# Mutating a nanobody against a Geminicoccus monooxygenase

The target is a monooxygenase from Geminicoccus: MNHMILVFDFPFDGPWGDEMAAASQGLAEDISTEQGLVWKIWTENRLTKRIGGVHLFNDRDAALRFRDKHLARLKSLGLKDIFAQVYEVNEPLSQITRAPI

The starting nanobody, numbered sequentially like the target: DVQLVESGGGLVQPGGSLRLSCAASGDTYRVLLYGWYRQAPGKQRELVATILIGGRTNYADSVKGRFTISRDNAKNTVYLQMNSLRPEDTAVYYCNALAVHPGRPDKNYWGQGTLVTVSS

The predicted pose of the binder on its target:
């Protein structure tokens, strides 16, 4: 298995919660069709004003392609200071902690 | 696809006001951002203002405090309220939409443009 985690995290001024979900439905549907994506957890921290996501991919090249595509997209939207990193999964340790991999 | 049709351009005196409208149709649920750009004769097209689908706005320095971008979700219409117009604002104004496409690169859509002339 060639599982990869992609993490995005960046400053964001809102909206949050249900309002964000409504505004981002089209984007979420687009991301759901991304080749190699197993799942995405959309993340928010309203107190520190940060937003992002944790993505599980089943393919390294797919993770890298999406990272580059999504990073370019976020920059086009005027978003800045974007953390975007791809990590290998430690499968034995992750299984012990019941990761959905 | 997304279709954009601008209206509201015209001739106006310096110091005057004008409101541009952009009617969006088609797959508007795919749009992430709407924008207004302008192009004066002999110049490159330049960004004027943007509005994210979630409501956050951004403006070029040259129009801050004078122009306001807004959106009516029910009408799928984006507006540019232009106040305190100057001769330097004379240009063709274009509506823009950036939209997602499953399995393909994101795409910019453009309207046909509407002419704004600011002169005595």
């Amino acid at each position: 298995m060639n599982h990869m985690i992609l993490v995005f995290d960046f400053p964001f001024d809102g909206p949050w919660g249900d309002e964000m979900a409504a505004a981002s439905q089209g984007l979420a549907e687009d991301i759901s069709t991304e080749q190699g994506l197993v799942w995405k957890i959309w993340t928010e921290n309203r107190l520190t004003k940060r937003i992002g996501g944790v993505h599980l991919f089943n393919d390294r090249d797919a993770a890298l392609r999406f990272r580059d595509k999504h990073l370019a997209r976020l920059k086009s939207l005027g978003l800045k200071d974007i953390f975007a990193q791809v990590y290998e999964v430690n499968e034995p340790l992750s299984q012990i902690t019941r990761a959905p991999i | 696809d997304v279709q954009l049709v601008e209206s509201g351009g015209g001739l106006v005196q310096p110091g005057g006001s004008l409101r541009l409208s952009c009617a969006a149709s088609g797959d508007t649920y795919r749009v992430l951002l709407y924008g207004w750009y302008r192009q004066a004769p002999g110049k490159q097209r330049e960004l004027v203002a943007t509005i994210l689908i979630g409501g956050r706005t951004n403006y070029a320095d040259s129009v801050k405090g004078r122009f306001t971008i807004s959106r009516d979700n029910a009408k799928n219409t984006v507006y540019l309220q232009m106040n305190s117009l100057r001769p330097e604002d004379t240009a063709v104004y274009y509506c823009n939409a950036l939209a997602v496409h499953p399995g393909r690169p994101d795409k910019n859509y453009w309207g046909q443009g509407t002419l704004v002339t600011v002169s005595s």

All structures and binding effects here are predicted by computation, not measured in a laboratory.

## Step 1: Y to L at position 29

Binder Y29, in CDR1, rests against target G26. Can leucine take its place?

Result: Predicted affinity falls sharply, and no reliable pose emerges. Leucine may fit this stretch of helix less well than a flat ring.

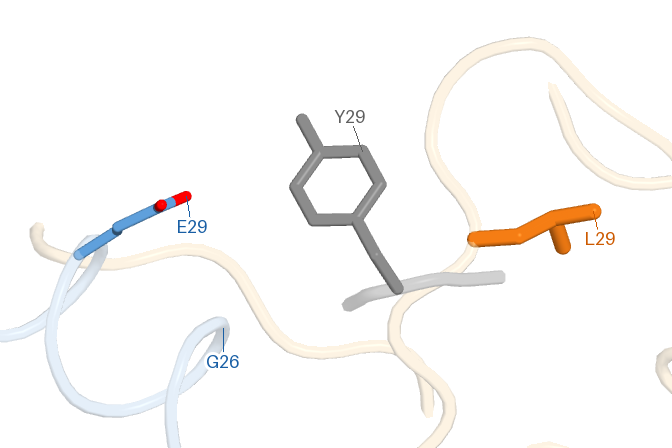
Y to L at position 29, overlaid on the earlier pose, with the old side chain gray, the new orange, and target G26 and E29 blue. Throughout, dashed lines are the polar contacts of just the one model drawn; the discussion ignores those that don't recur across predictions.

## Step 2: L to I at position 52, I to F at 53

In CDR2, binder L52 touches target L77, and binder I53 touches target A23. What do an isomer and a ring bring?

Result: This better predicted binder becomes the incumbent, the design that subsequent mutations build on. Binder I52 keeps the old contact, while F53 reaches target M20, A23 and L77. Broader hydrophobic contact may explain the gain, though neither mutation is isolated.

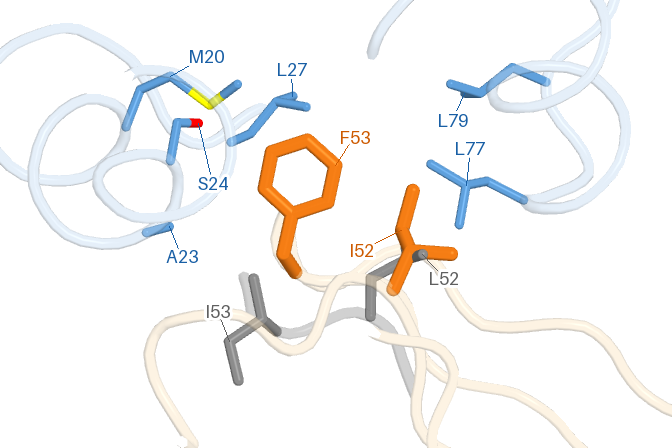
L to I at position 52 and I to F at 53, near target M20, A23 and L77.

## Step 3: L to G at position 32, P to G at 102

Binder L32 meets target L27, R73 and L77, and binder P102 meets target D30. Are these side chains dispensable?

Result: The variant is expected to be a much weaker binder and cannot be placed confidently. Glycines probably cost both packing and loop rigidity.

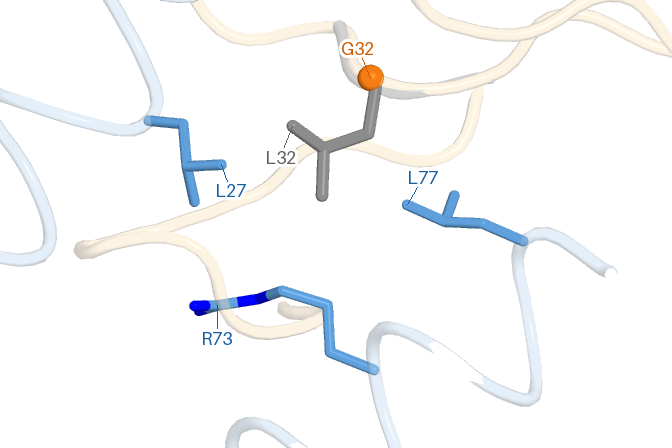
L to G at position 32, overlaid on the earlier pose near target L27, R73 and L77.

## Step 4: F to R at position 53, G to A at 54

Binder F53 contacts target M20, A23 and L77, while binder G54 grazes target G14 and P15. How do a charge and a methyl fare?

Result: Predicted affinity falls. Binder A54 meets target P15 and binder R104 gains a backbone hydrogen bond to target K69, but R53 retains only target A23. Arginine likely suits this nonpolar patch poorly.

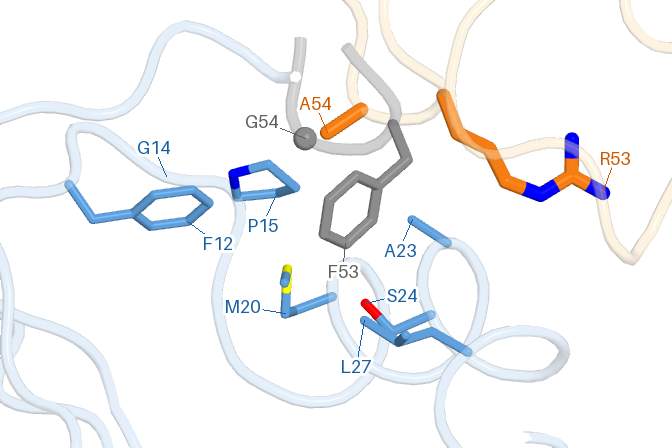
F to R at position 53 and G to A at 54, near target P15, M20 and A23.

## Step 5: L to T at position 33, I to V at 52, R to S at 56

Binder L33 and I52 touch target L77, and binder R56 forms a salt bridge with target D13. What if all three shrink?

Result: The mutations are predicted to destabilize the complex greatly. Binder V52 holds target L77, but T33 only brushes it and S56 has no lasting partner. Lost packing and polar contact may both contribute.

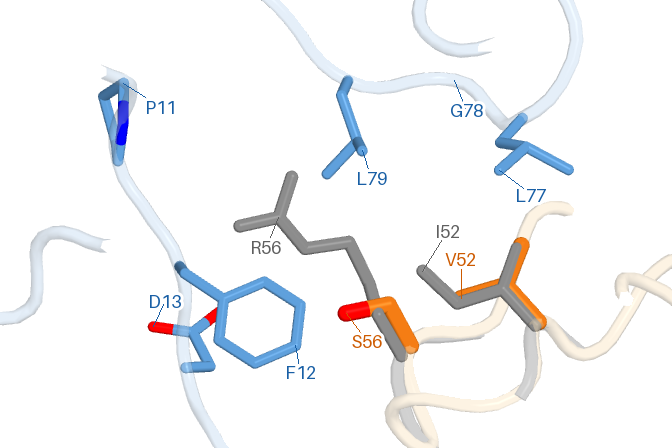
I to V at position 52 and R to S at 56, near target D13 and L77.

## Step 6: L to G at position 32, I to L at 52

Binder L32 lies against target L27, R73 and L77, sharing the last with binder I52. What happens with glycine at 32 and the original leucine at 52?

Result: Predicted affinity falls steeply, leaving no dependable pose. Since the starting design accommodates L52, losing L32 is the likelier cause.

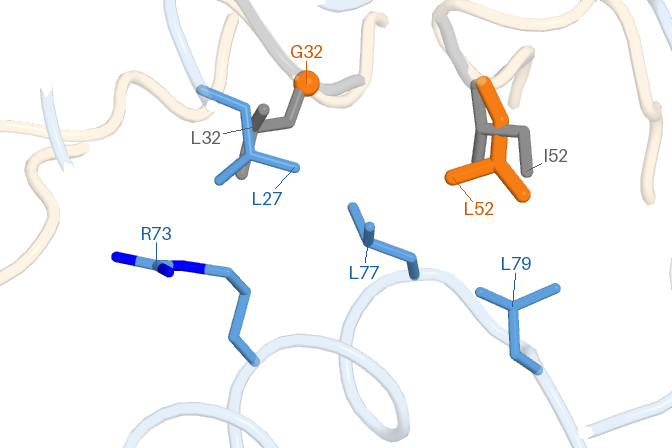
L to G at position 32 and I to L at 52, overlaid on the earlier pose near target L27 and L77.

## Step 7: I to W at position 52, G to H at 103

Binder I52 touches target L77, and binder G103 skims target D30 and T33. Is there room for rings?

Result: This is a far poorer predicted binder, with an uncertain pose. Either ring could crowd the interface.

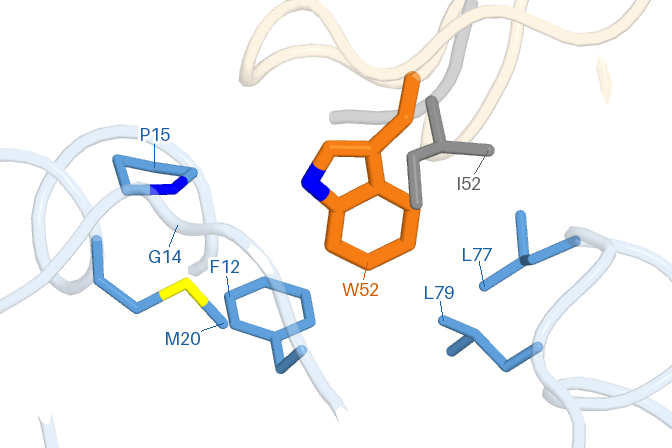
I to W at position 52, near target F12, L77 and L79.

## Step 8: L to E at position 33, V to P at 100

Binder L33 contacts target L77, and binder V100, in CDR3, contacts target L27 and D30. How do an acid and a proline compare?

Result: The pair is predicted to diminish binding severely, and no trustworthy pose remains. Burying a charge may be costly, and proline may distort the loop.

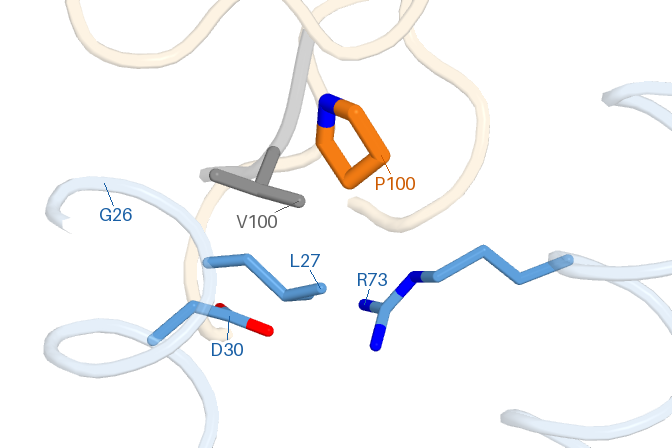
V to P at position 100, overlaid on the earlier pose near target L27 and D30.

## Step 9: R to N at position 56

Binder R56 pairs with target D13. What comes of trading that salt bridge for a short, neutral amide?

Result: Predicted affinity rises, making this the incumbent. Binder N56 hydrogen-bonds to the backbone of target G14, F53 trades target A23 for F12, and binder D106 no longer sits near the like-charged target D30. The compact amide may fit this target loop better than flexible arginine.

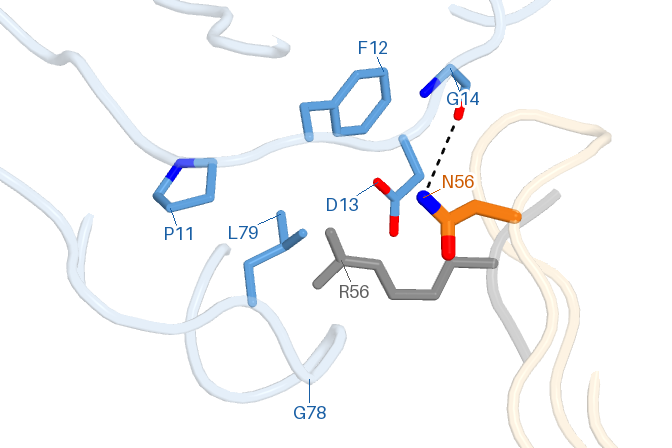
R to N at position 56, near target D13 and G14.

## Step 10: F to M at position 53, L to I at 98, D to G at 106

Binder F53 nestles among target F12, P15, M20, L27 and L77. Binder L98 grazes target S76 and L77, and binder D106 forms a salt bridge with target R73. Can all three change?

Result: A much weaker binder is expected, with no clear pose. Losing the ring, the salt bridge or both could be responsible.

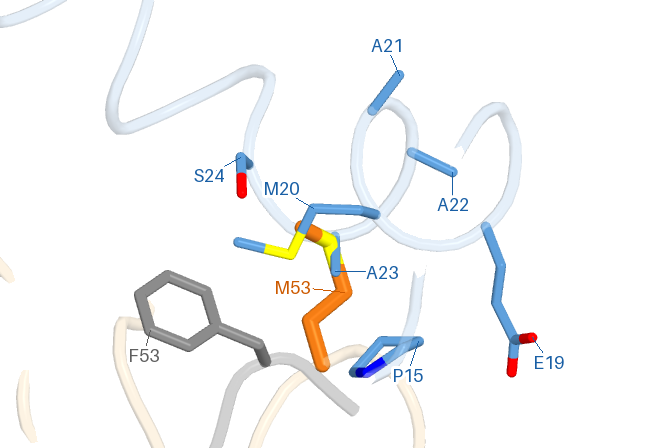
F to M at position 53, overlaid on the earlier pose near target P15, M20 and A23.

## Step 11: Y to Q at position 29, G to K at 55, L to K at 98

Binder Y29 rests on target G26. Binder G55 scarcely reaches target P15, and binder L98 skims target S76 and L77. What do an amide and two positive charges do?

Result: Together they are predicted to boost binding, and all carry forward. Binder K55 meets target P15 and forms a salt bridge with target E19, K98 settles against target S76, and Q29 only brushes target G26. Binder R30 pairs with target E29, although D106 again nears target D30. The new charge pairs plausibly outweigh the lost ring.

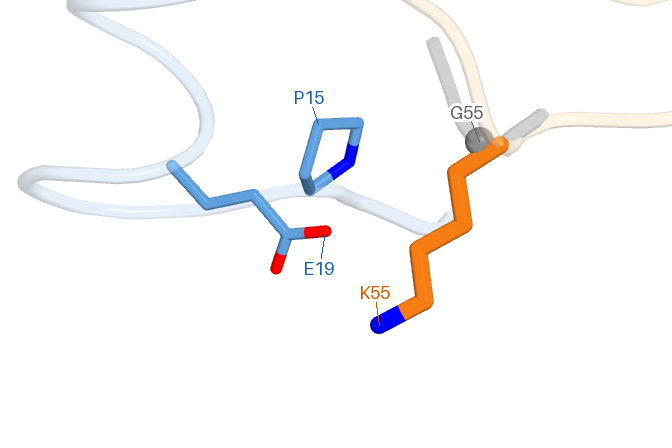
G to K at position 55, near target P15 and E19.

## Step 12: R to Y at position 30, L to F at 33

Binder R30 has its salt bridge to target E29, and binder L33 touches target L77. Do aromatics suit these sites?

Result: The pair is predicted to stabilize the complex and joins the incumbent. Binder Y30 lies on target G26, and F33 keeps target L77. Binder F53 regains target A23, P102 reaches target E29, and the G103 backbone hydrogen-bonds to target D30, while L32 loses target R73. A closer fit along the helix may be the reason.

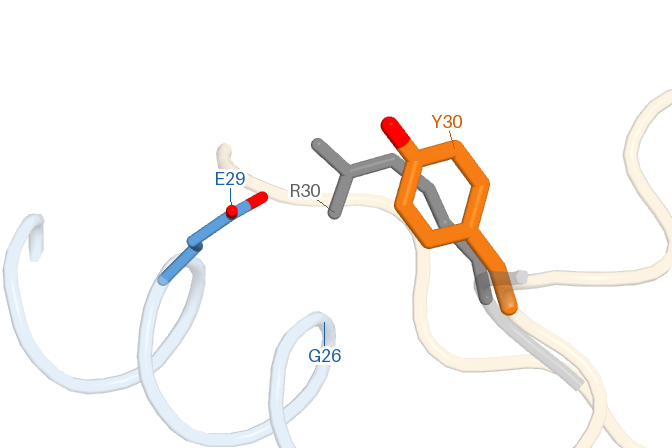
R to Y at position 30, near target G26 and E29.

## Step 13: F to L at position 33, N to L at 56, P to G at 102

Binder F33 touches target L77, N56 bonds to target G14, and P102 covers target G26, E29 and D30. Will two leucines and a glycine serve?

Result: This is a poorer predicted binder. Yet binder L33 keeps target L77, L56 meets target F12 and D13, and binder G102 and Y30 hydrogen-bond to target D30 and E29, respectively. The contacts do not readily explain the decline.

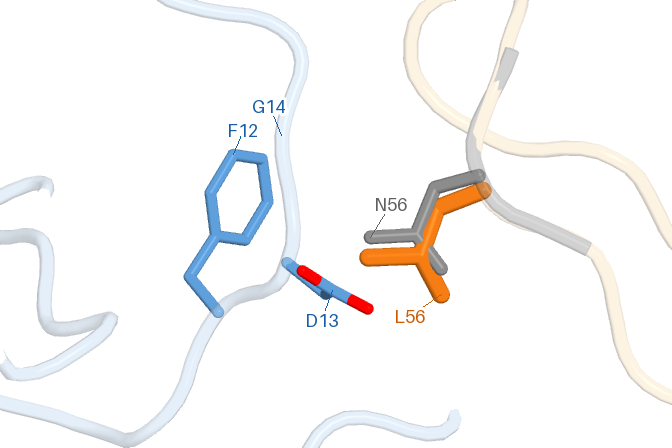
N to L at position 56, near target F12, D13 and G14.

## Step 14: Y to H at position 30, L to F at 32

Binder Y30 sits on target G26, and binder L32 spans target L27 and L77. How do histidine and phenylalanine fit?

Result: Predicted affinity falls markedly despite new contacts elsewhere. Binder H30 finds no steady partner, F32 keeps only target L77, and V100 loses target R73. The grip around the target helices probably loosens.

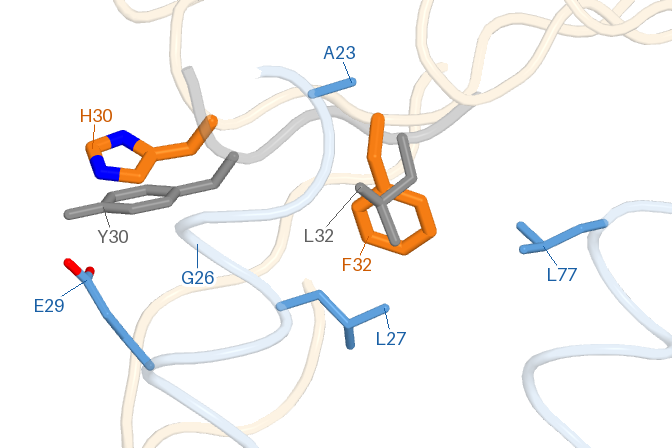
Y to H at position 30 and L to F at 32, near target G26, L27 and L77.

## Step 15: L to S at position 32, F to Y at 33, D to G at 106

Binder L32 contacts target L27 and L77, F33 contacts target L77, and D106 pairs with target R73. What follows from adding hydroxyls and removing the acid?

Result: A far weaker binder is expected. Binder Y33 retains target L77, but S32 merely grazes target A23, G106 holds nothing steadily, and V100 loses target L27 and R73. Both packing and charge pairing appear to suffer.

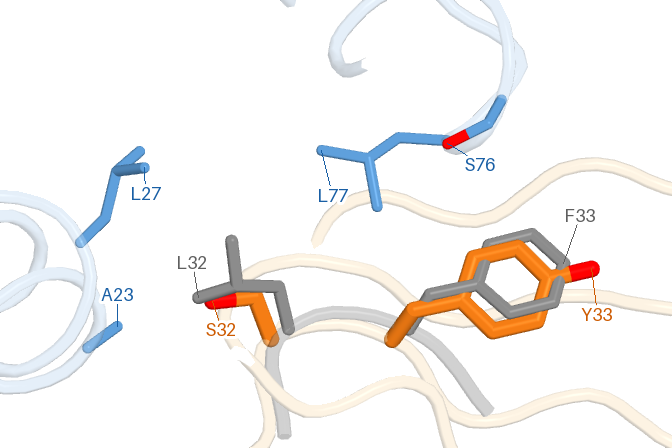
L to S at position 32 and F to Y at 33, near target A23, L27 and L77.

## Step 16: N to D at position 56, D to E at 106

Binder N56 bonds to target G14, and binder D106 pairs with target R73 close to target D30. Do such conservative mutations matter?

Result: They are predicted to diminish binding greatly. Binder D56 only skims the target loop, E106 hydrogen-bonds to target S76 instead, and V100 loses target L27 and R73. The original bonds likely depend on an amide donor and a precise reach.

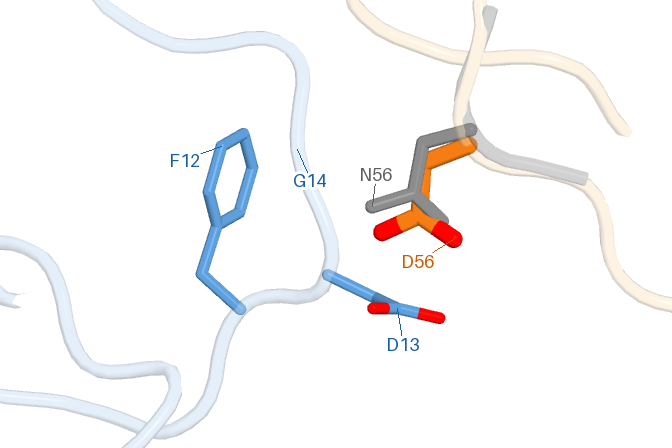
N to D at position 56, near target F12, D13 and G14.

## Step 17: I to F at position 52, D to Q at 106

Binder I52 now touches target L79, while binder D106 lies by target R73 and D30. What about a ring and a neutral amide?

Result: Predicted affinity falls a long way. Binder F52 keeps target L79 and Q106 bonds to target S76, but the salt bridges to target R73 and E19 vanish, and binder F53 loses target P15 and A23. Extra bulk may shift CDR2 while CDR3 loses its anchor.

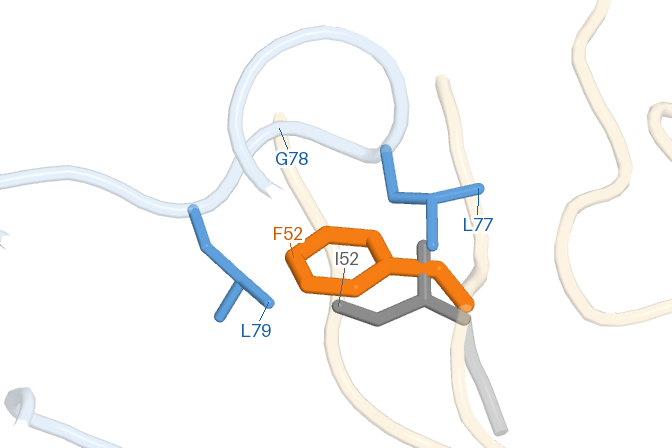
I to F at position 52, near target L77 and L79.

## The final design and what the target wants

The design from step 12 is the best overall, carries the mutations of steps 2, 9, 11 and 12, and is expected to be a much stronger binder than the start: DVQLVESGGGLVQPGGSLRLSCAASGDTQYVLFYGWYRQAPGKQRELVATIIFGKNTNYADSVKGRFTISRDNAKNTVYLQMNSLRPEDTAVYYCNAKAVHPGRPDKNYWGQGTLVTVSS

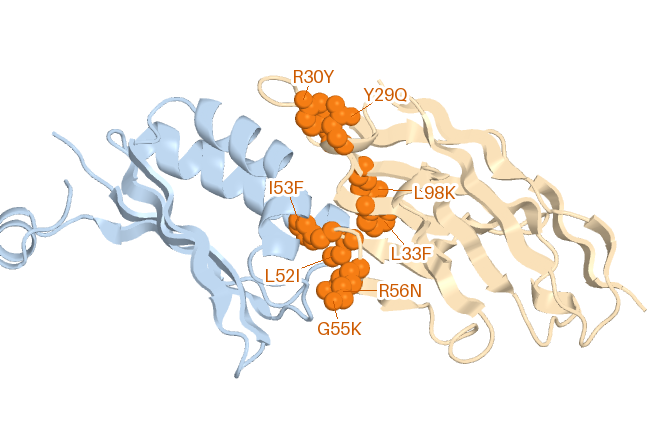
The final complex, with the target pale blue, the binder pale orange and mutated side chains as orange spheres.

The predictions favor a hydrophobic center: binder L32, F33 and V100 over target L27 and L77, an aromatic at binder position 53 among target F12, P15, M20 and A23, and a medium aliphatic at 52. Binder Y30 and P102 cover the helix at target G26.

Around that center, they favor an amide at binder position 56 for the backbone of target G14, lysines at 55 and 98 for target E19 and S76, and aspartate at 106 for target R73.

They disfavor leucine at binder position 29, replacing L32 or D106, rings at 52, and charges at 33 or 53. Only the leucine at 29 and the asparagine at 56 are tested alone, so the other preferences are inferred from combined mutations.